The binder covered a mostly helical surface on a DUF982 domain-containing protein from Bradyrhizobium, where exposed leucines lay among charged side chains, beside the end of the chain. The binder was a nanobody (VHH) of 116 residues, and both chains are numbered sequentially, without an antibody numbering scheme.

Target sequence: MAIYLHLQTHGMAPKEIACITKAYEQTLRALCVKDRDDPLTELVAKTIIKFAQTGIKDPALISAQAISELEMR

Starting nanobody: EVQLQASGGGLVQAGGSLRLSCAASRSNYKFIRAGWYRQAPGKQRELVASILGKRRIRYPDSVKGRFAISRDNAENTVYLQMNSLKPEDTAVYYCNTRVSVDEEFWGQGTQVTVSS

Backbone model:
């Protein structure tokens, strides 16, 4: 788990943290990121939090939008 | 601080090829994402190739099969091989690299002109 993710979710509700965590893990799997120290993990975490904060509550939708942004930005 | 040098542009006839290079000012430069973008006069900048990490490569349909992005083993240079060029590919081409969540850098651009 990236330190960035812990810092940026500080103070959020447990349900919101759980949603972000699930989306994060799904995204790392989809991108085939196996090393949690990979610098890409922080960019993924930032992107996941960005979409979660727009009000999307479905981890799968958050993951899909984050991947689209990371690939096509 | 990193400076990106984009080069390899020029004038070429339709059907021709060009290879663009984007070299970082440091030899031990590492990036987690790189992209090539283009902008024609009066148009919005558009992505033409991206590489995320080491192997996740994407192209828009307009260039798929004609353009290829790559990075060298030292990870300080990004390339764009452009084949089967068309007049509509005429634009200034910019490279972009991201090294961390908060740091990304842009090259100055290189002009590509494809004559009919």
């Amino acid at each position: 788990m990236a330190i960035y993710l812990h810092l940026q979710t500080h103070g959020m509700a447990p349900k919101e943290i759980a949603c972000i965590t699930k989306a994060y893990e799904q995204t790392l799997r989809a991108l085939c990121v196996k090393d949690r120290d990979d610098p890409l993990t922080e960019l993924v975490a930032k992107t996941i939090i960005k979409f979660a904060q727009t009000g999307i509550k479905d981890p799968a939708l958050i993951s899909a939008q984050a991947i689209s942004e990371l690939e096509m930005r | 601080e990193v400076q990106l040098q984009a080069s390899g542009g020029g004038l070429v006839q339709a059907g021709g090829s060009l290879r663009l290079s984007c070299a970082a000012s440091r030899s031990n430069y590492k990036f987690i994402r790189a992209g090539w973008y283009r902008q024609a006069p009066g148009k919005q900048r558009e992505l033409v190739a991206s590489i995320l990490g080491k192997r996740r490569i994407r192209y828009p349909d307009s260039v798929k099969g004609r353009f290829a992005i790559s990075r060298d083993n030292a990870e300080n240079t990004v390339y764009l091989q452009m084949n089967s060029l068309k007049p509509e590919d005429t634009a200034v081409y910019y490279c972009n690299t991201r090294v961390s969540v908060d740091e990304e850098f842009w090259g100055q651009g290189t002009q590509v002109t494809v004559s009919s």

All structures and effects on binding described here were computed, and however plausible, none was measured. Each trial was compared with the reference, meaning the best design up to that point, which at first was the starting nanobody.

## Trial 1: CDR3

E104→D lowered the predicted affinity. The binder's E104 had formed a salt bridge with the target's last residue, R73. Aspartate has the same charge on a shorter side chain, so it may have fallen short, but the variant could not be placed reliably enough to tell.

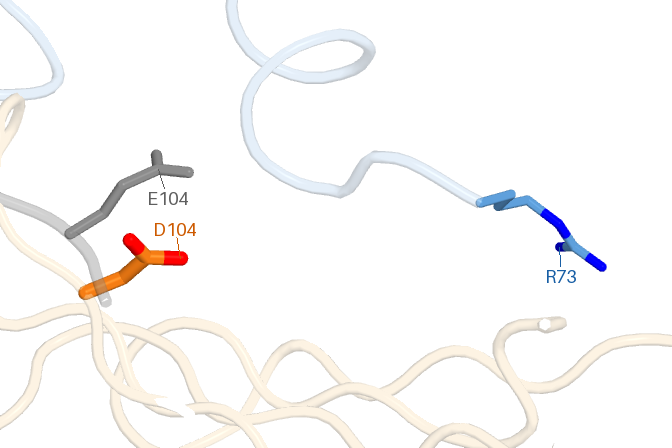
E104→D beside the target's R73, with the old side chain gray, the new one orange and target residues blue, as in all the close-ups. Each close-up shows one of several predicted models, with close polar atoms joined by dashes; a bond that most other predictions lack is treated as absent in the text.

## Trial 2: CDR2 and CDR3

With L52→V/R98→V/D102→E, the modelled interface deteriorated. The binder's L52 had rested against the target's L31, L40 and L70. In CDR3, R98 had lain on target L43, near the like charge of R73, and D102 had only grazed target K46. Valines would reach less far toward those leucines, though the new pose was uncertain and no single substitution could be blamed.

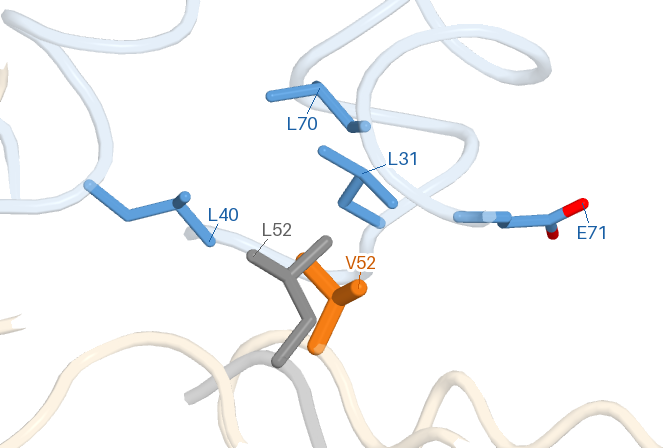
L52→V with the target's L31, L40, L70 and E71.

## Trial 3: CDR2

The modelled interaction got weaker with R56→N. This arginine had done double duty, lying against the target's L31 and E71 while forming a salt bridge with the latter. No dependable pose emerged for asparagine, which is short and neutral and probably could not fill both roles.

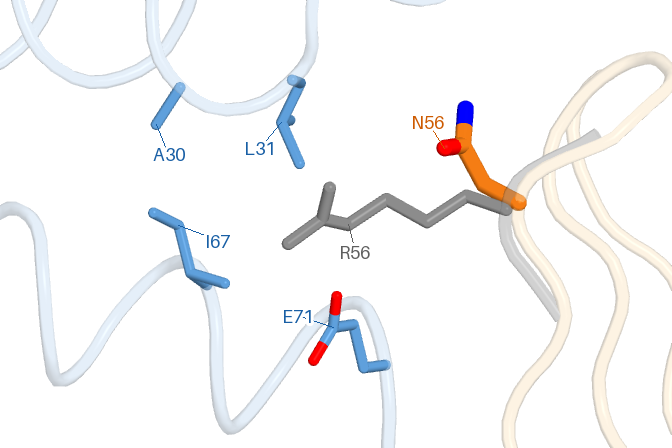
R56→N laid onto the earlier design's pose, with the target's A30, L31, I67 and E71.

## Trial 4: All three CDRs

R33→V/S50→Y/V101→R gave a lower predicted affinity. The binder's R33 and S50 had hydrogen-bonded to the target backbone at L70 and E71 respectively, and V101 had sat against target E42, L43 and K46. Valine's side chain cannot make hydrogen bonds, tyrosine needs much more room than serine, and arginine could have brought positive charge close to K46. Any of these might have mattered, as the variant's placement was unresolved.

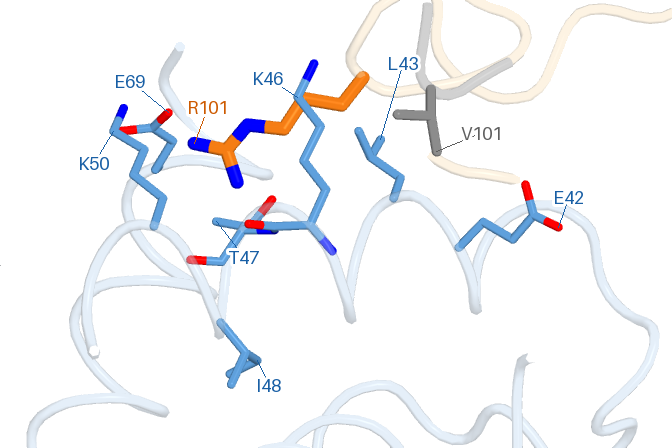
V101→R laid onto the earlier design's pose, with target residues including E42, L43 and K46.

## Trial 5: CDR3

E103→R left the predicted affinity about the same. Neither side chain made lasting contact with the target, which probably explains why even a charge reversal was tolerated. The substitution was not carried forward.

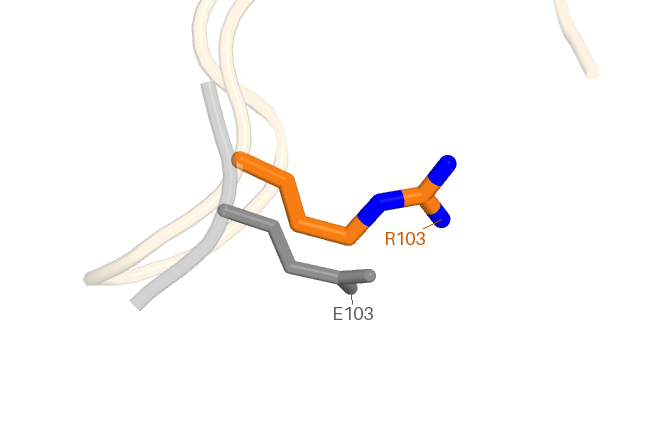
E103→R, with no target residue close enough to be drawn.

## Trial 6: CDR2

After R55→K, the modelled interface was essentially unchanged. Arginine had merely brushed the target's C32, and lysine kept the charge without settling against any target residue. There seemed little to gain or lose, and the reference retained R55.

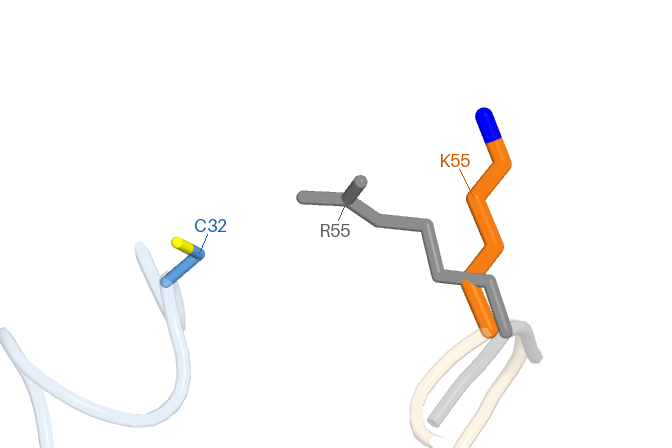
R55→K near the target's C32.

## Trial 7: CDR2

L52→Y/R55→Y/R56→T weakened the modelled interaction. A large polar ring replaced the binder leucine that met the target's L31, L40 and L70, and threonine removed the charge that had paired with target E71. These seemed likelier causes than the change at the peripheral position 55, but the pose was too doubtful to confirm it.

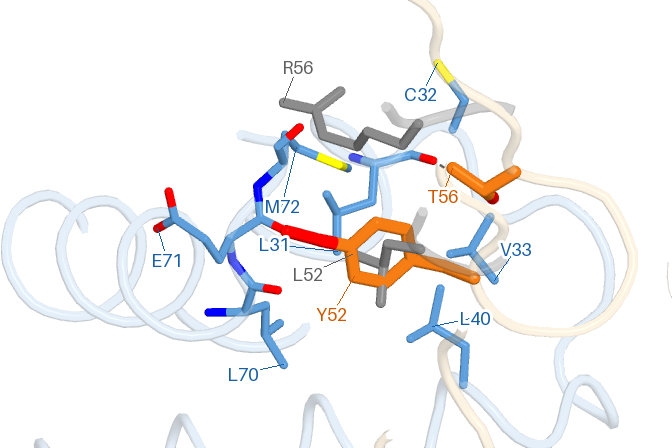
L52→Y and R56→T, with target residues including L31, L40, L70 and E71.

## Trial 8: CDR2 and CDR3

Predicted affinity fell with L52→M/R55→K/N96→Q. The lysine had been neutral on its own, and the binder's N96 had no persistent contact with the target. Suspicion therefore fell on methionine, which is hydrophobic but lacks leucine's branched shape and may have fitted the target's leucines less well. The complex was not convincingly modelled, and an indirect effect of Q96 remained possible.

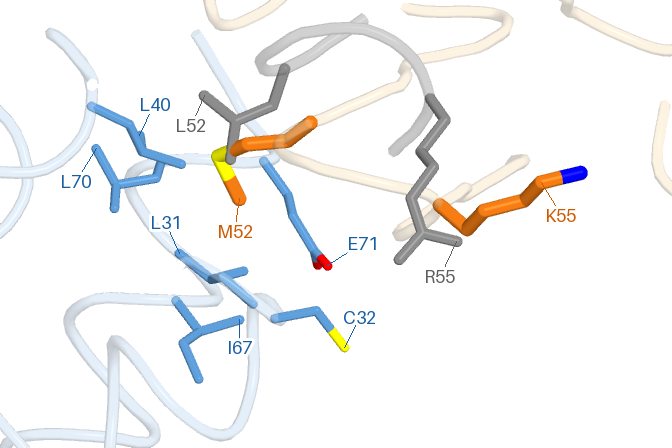
L52→M and R55→K, with target residues including L31, C32, L40 and L70.

## Trial 9: CDR2

With G53→R, the modelled interface improved. Glycine had made no regular contact, whereas arginine formed a salt bridge with the target's D38 and lay against L40. The binder's R58 also gained contact with target M72. A long aliphatic stem with a positive tip appeared to suit a spot where an acid neighbored a leucine. This design became the reference.

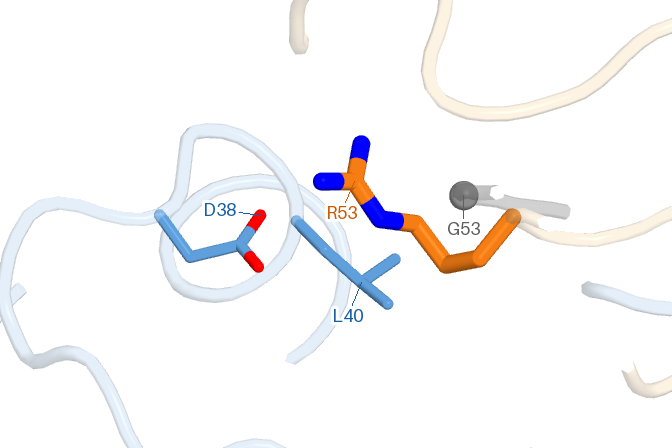
G53→R with the target's D38 and L40.

## Trial 10: CDR2 and CDR3

R56→H/R58→N/V101→P made the modelled interaction weaker. In the reference, both binder arginines had formed salt bridges with the target's E71. R56 had also touched target L31 and hydrogen-bonded to the A30 backbone, while R58 lay against M72.

The variant bound in a different predicted pose. H56 met the target's L43 and L70, with a hydrogen bond to the L70 backbone, and N58 met P39 and L40. Position 101 left target E42, L43 and K46 for R29 and a backbone hydrogen bond with K34. Losing the charge pairing at E71 may have released the original orientation, although the substitutions were not separated.

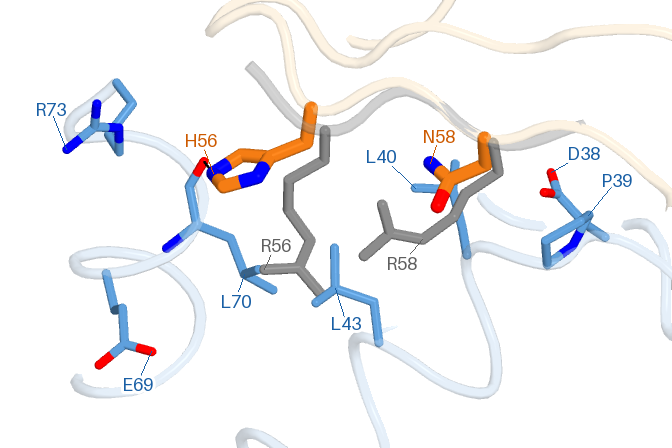
R56→H and R58→N, with the old binder laid onto the new pose and target residues including P39, L40, L43 and L70.

## Trial 11: All three CDRs

Under R33→Q/S50→E/R98→G, the modelled interface deteriorated sharply. The binder's R33 had hydrogen-bonded to the target backbone at L70, E71 and R73, S50 to the backbone at E71, and R98 had covered L43. The variant gave no trustworthy pose. Plausibly, glutamine could not span that backbone, glutamate was unwelcome near the acidic E71, or glycine left L43 exposed.

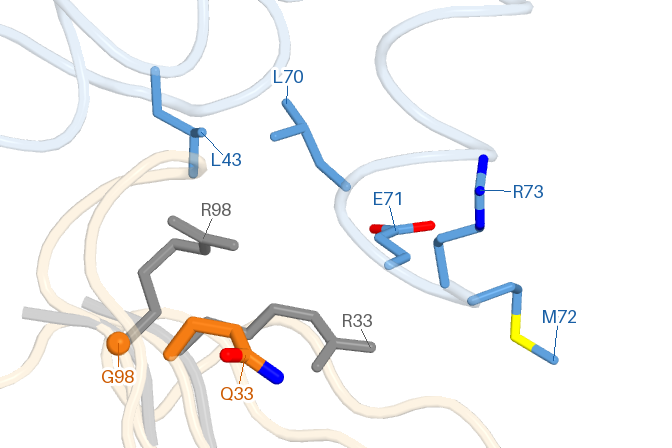
R33→Q and R98→G laid onto the earlier design's pose, with the target's L43, L70, E71, M72 and R73.

## Trial 12: CDR1 and CDR2

Predicted affinity was far lower for I32→T/S50→K/L52→F. The binder's I32 had nestled against the target's P39, L40 and L43, a nonpolar patch that would offer little to threonine's hydroxyl. Larger side chains also replaced S50, by the target's E71 backbone, and L52, on target L31. Crowding was a possible cause, but the new contacts could not be established.

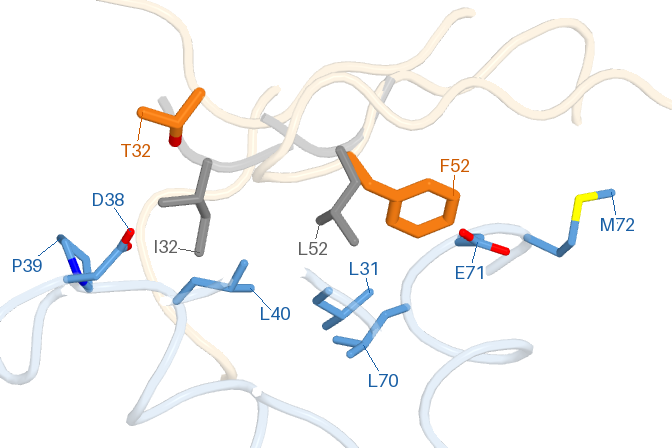
L52→F and I32→T laid onto the earlier design's pose, with target residues including L31, P39 and L40.

## Trial 13: All three CDRs

I32→T/R58→M/V99→L left the modelled interaction much weaker. Threonine again replaced the isoleucine on the target's nonpolar patch, and methionine could not reproduce the salt bridge from the binder's R58 to target E71. V99 had only skimmed target P39. The first two changes offered the readier explanations, though neither was isolated and the docking was ambiguous.

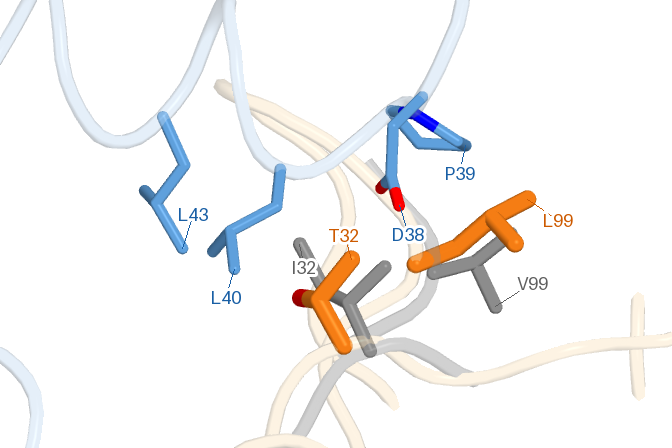
I32→T and V99→L with the target's D38, P39, L40 and L43.

## Trial 14: All three CDRs

I32→L/K54→N/V101→P raised the predicted affinity greatly. Leucine kept the isoleucine's contacts with the target's P39, L40 and L43. Where K54 had found no stable partner, asparagine hydrogen-bonded to the target backbone at L31 and C32 and touched L40. Proline preserved valine's contacts with target E42, L43 and K46, and added a backbone hydrogen bond to K46.

Elsewhere, the binder's R33, Y37 and R53 gained packing against target L70, R73 and P39 respectively, while R33 lost its hydrogen bond to the E71 backbone. The new hydrogen bonds, and perhaps a stiffer CDR3, could explain the gain, but the credit belonged to the set. Proline had also been present in trial 10, so it did not ensure improvement. All three substitutions entered the reference.

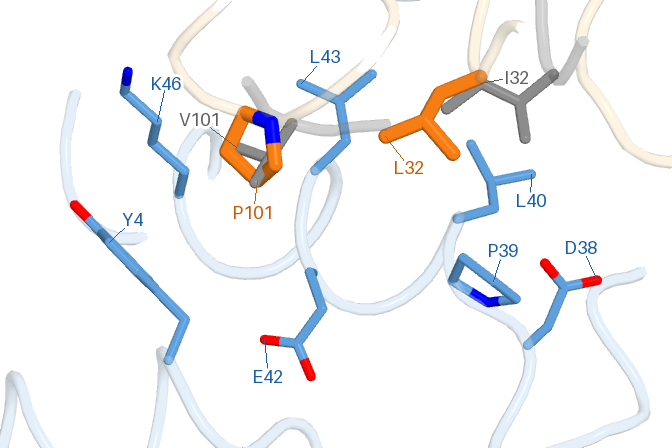
V101→P and I32→L, with target residues including P39, L40, E42, L43 and K46.

## Trial 15: CDR3

R98→M caused a large deterioration of the modelled interface. Methionine still lay on the target's L43, and it removed a positive charge that had been close to target K46, which might have been expected to help. The contacts did not explain this result.

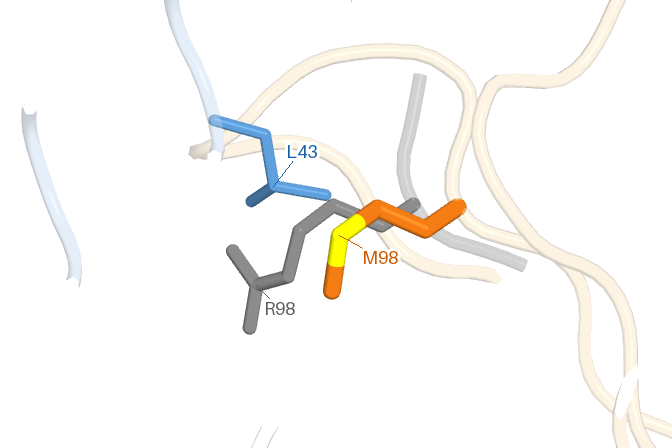
R98→M with the target's L43.

## Trial 16: CDR2

The modelled interaction became far weaker with L52→G. Deleting this side chain took away the binder residue's packing against target L31 and L40, and no credible pose remained. This substitution isolated position 52 and suggested that its hydrophobic bulk mattered. The earlier variants with valine, tyrosine, methionine or phenylalanine hinted that shape mattered too, but all had carried other changes.

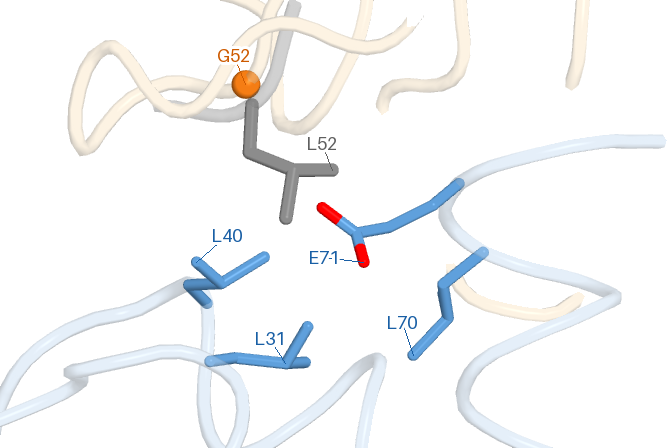
L52→G laid onto the earlier design's pose, with the target's L31, L40, L70 and E71.

## Trial 17: CDR2

R56→S brought a steep drop in predicted affinity. Arginine had hydrogen-bonded to the target's A30 backbone, lain along L31 and E71, and paired with the charge of E71. The variant's position was uncertain, but serine, like asparagine before it, presumably lacked the reach and charge for these roles.

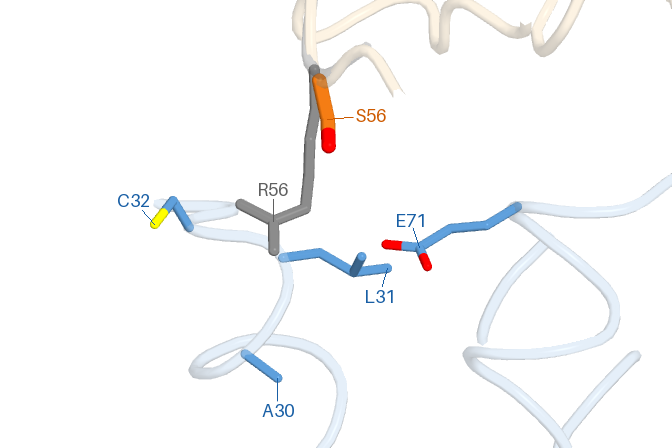
R56→S with the target's A30, L31, C32 and E71.

## Trial 18: CDR2

With R53→L, predicted affinity was much lower. Leucine kept the contact with the target's P39 and touched L40, but the salt bridge to D38 was gone. The neighboring binder residue N54 also lost its hydrogen bond to the target's C32 backbone. Nonpolar contact apparently could not replace the charge pair, which may also have steadied the loop.

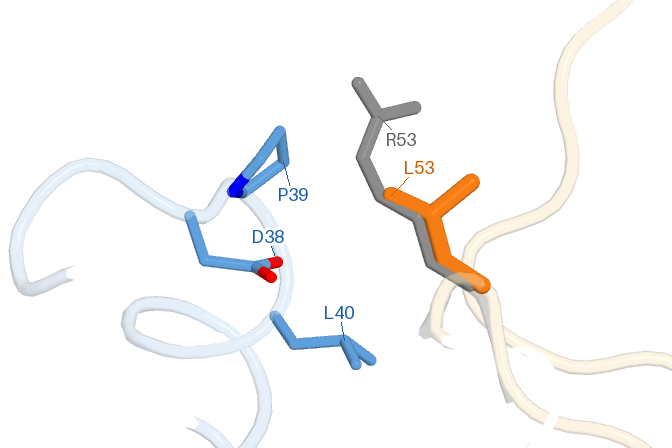
R53→L with the target's D38, P39 and L40.

## The resulting design

The best design overall came from trial 14 and carried I32→L/G53→R/K54→N/V101→P. Its interface was modelled with confidence, and its predicted affinity was far higher than that of the starting nanobody.

Final sequence: EVQLQASGGGLVQAGGSLRLSCAASRSNYKFLRAGWYRQAPGKQRELVASILRNRRIRYPDSVKGRFAISRDNAENTVYLQMNSLKPEDTAVYYCNTRVSPDEEFWGQGTQVTVSS

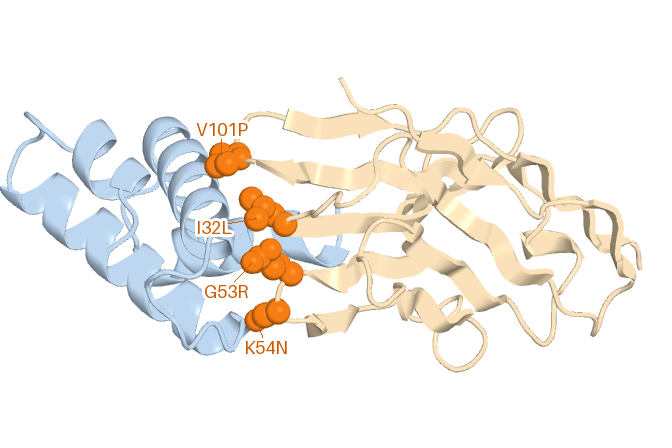
The whole final complex, with the target pale blue, the binder pale orange and the side chains that differ from the start shown as orange spheres.

## What the predictions favored

The predictions favored covering the target's L31, P39, L40 and L43 with aliphatic side chains, here the binder's L32 and L52, and meeting the flanking acids with arginines. Binder R53 paired with target D38, and R56 and R58 with E71. Single substitutions supported L52, R53 and R56 directly. They also supported R98 over methionine beside target L43, for reasons that stayed unclear.

Exposed target backbone was met by polar binder groups: N54 at L31 and C32, R56 at A30, S50 at E71, R33 at L70 and R73, and the framework's Y37 at R73. Framework residues L47 and P60 covered target M72. In CDR3, P101 sat against target E42, L43 and K46, and D102 formed a salt bridge with K46. These roles rested on modelled contacts and combined substitutions, so they were less certain.

The changes to avoid, on these predictions, were removing the arginine at binder position 53, 56 or 98 and stripping the side chain from 52. Shortening E104 was also unfavorable in the starting design, although its salt bridge was not among the final contacts. More tentatively, the models disfavored threonine at 32, larger side chains at 50, other shapes at 52 and the loss of R33 or R58. Positions 55 and 103, which had little or no contact with the target, each tolerated the one substitution tried alone there.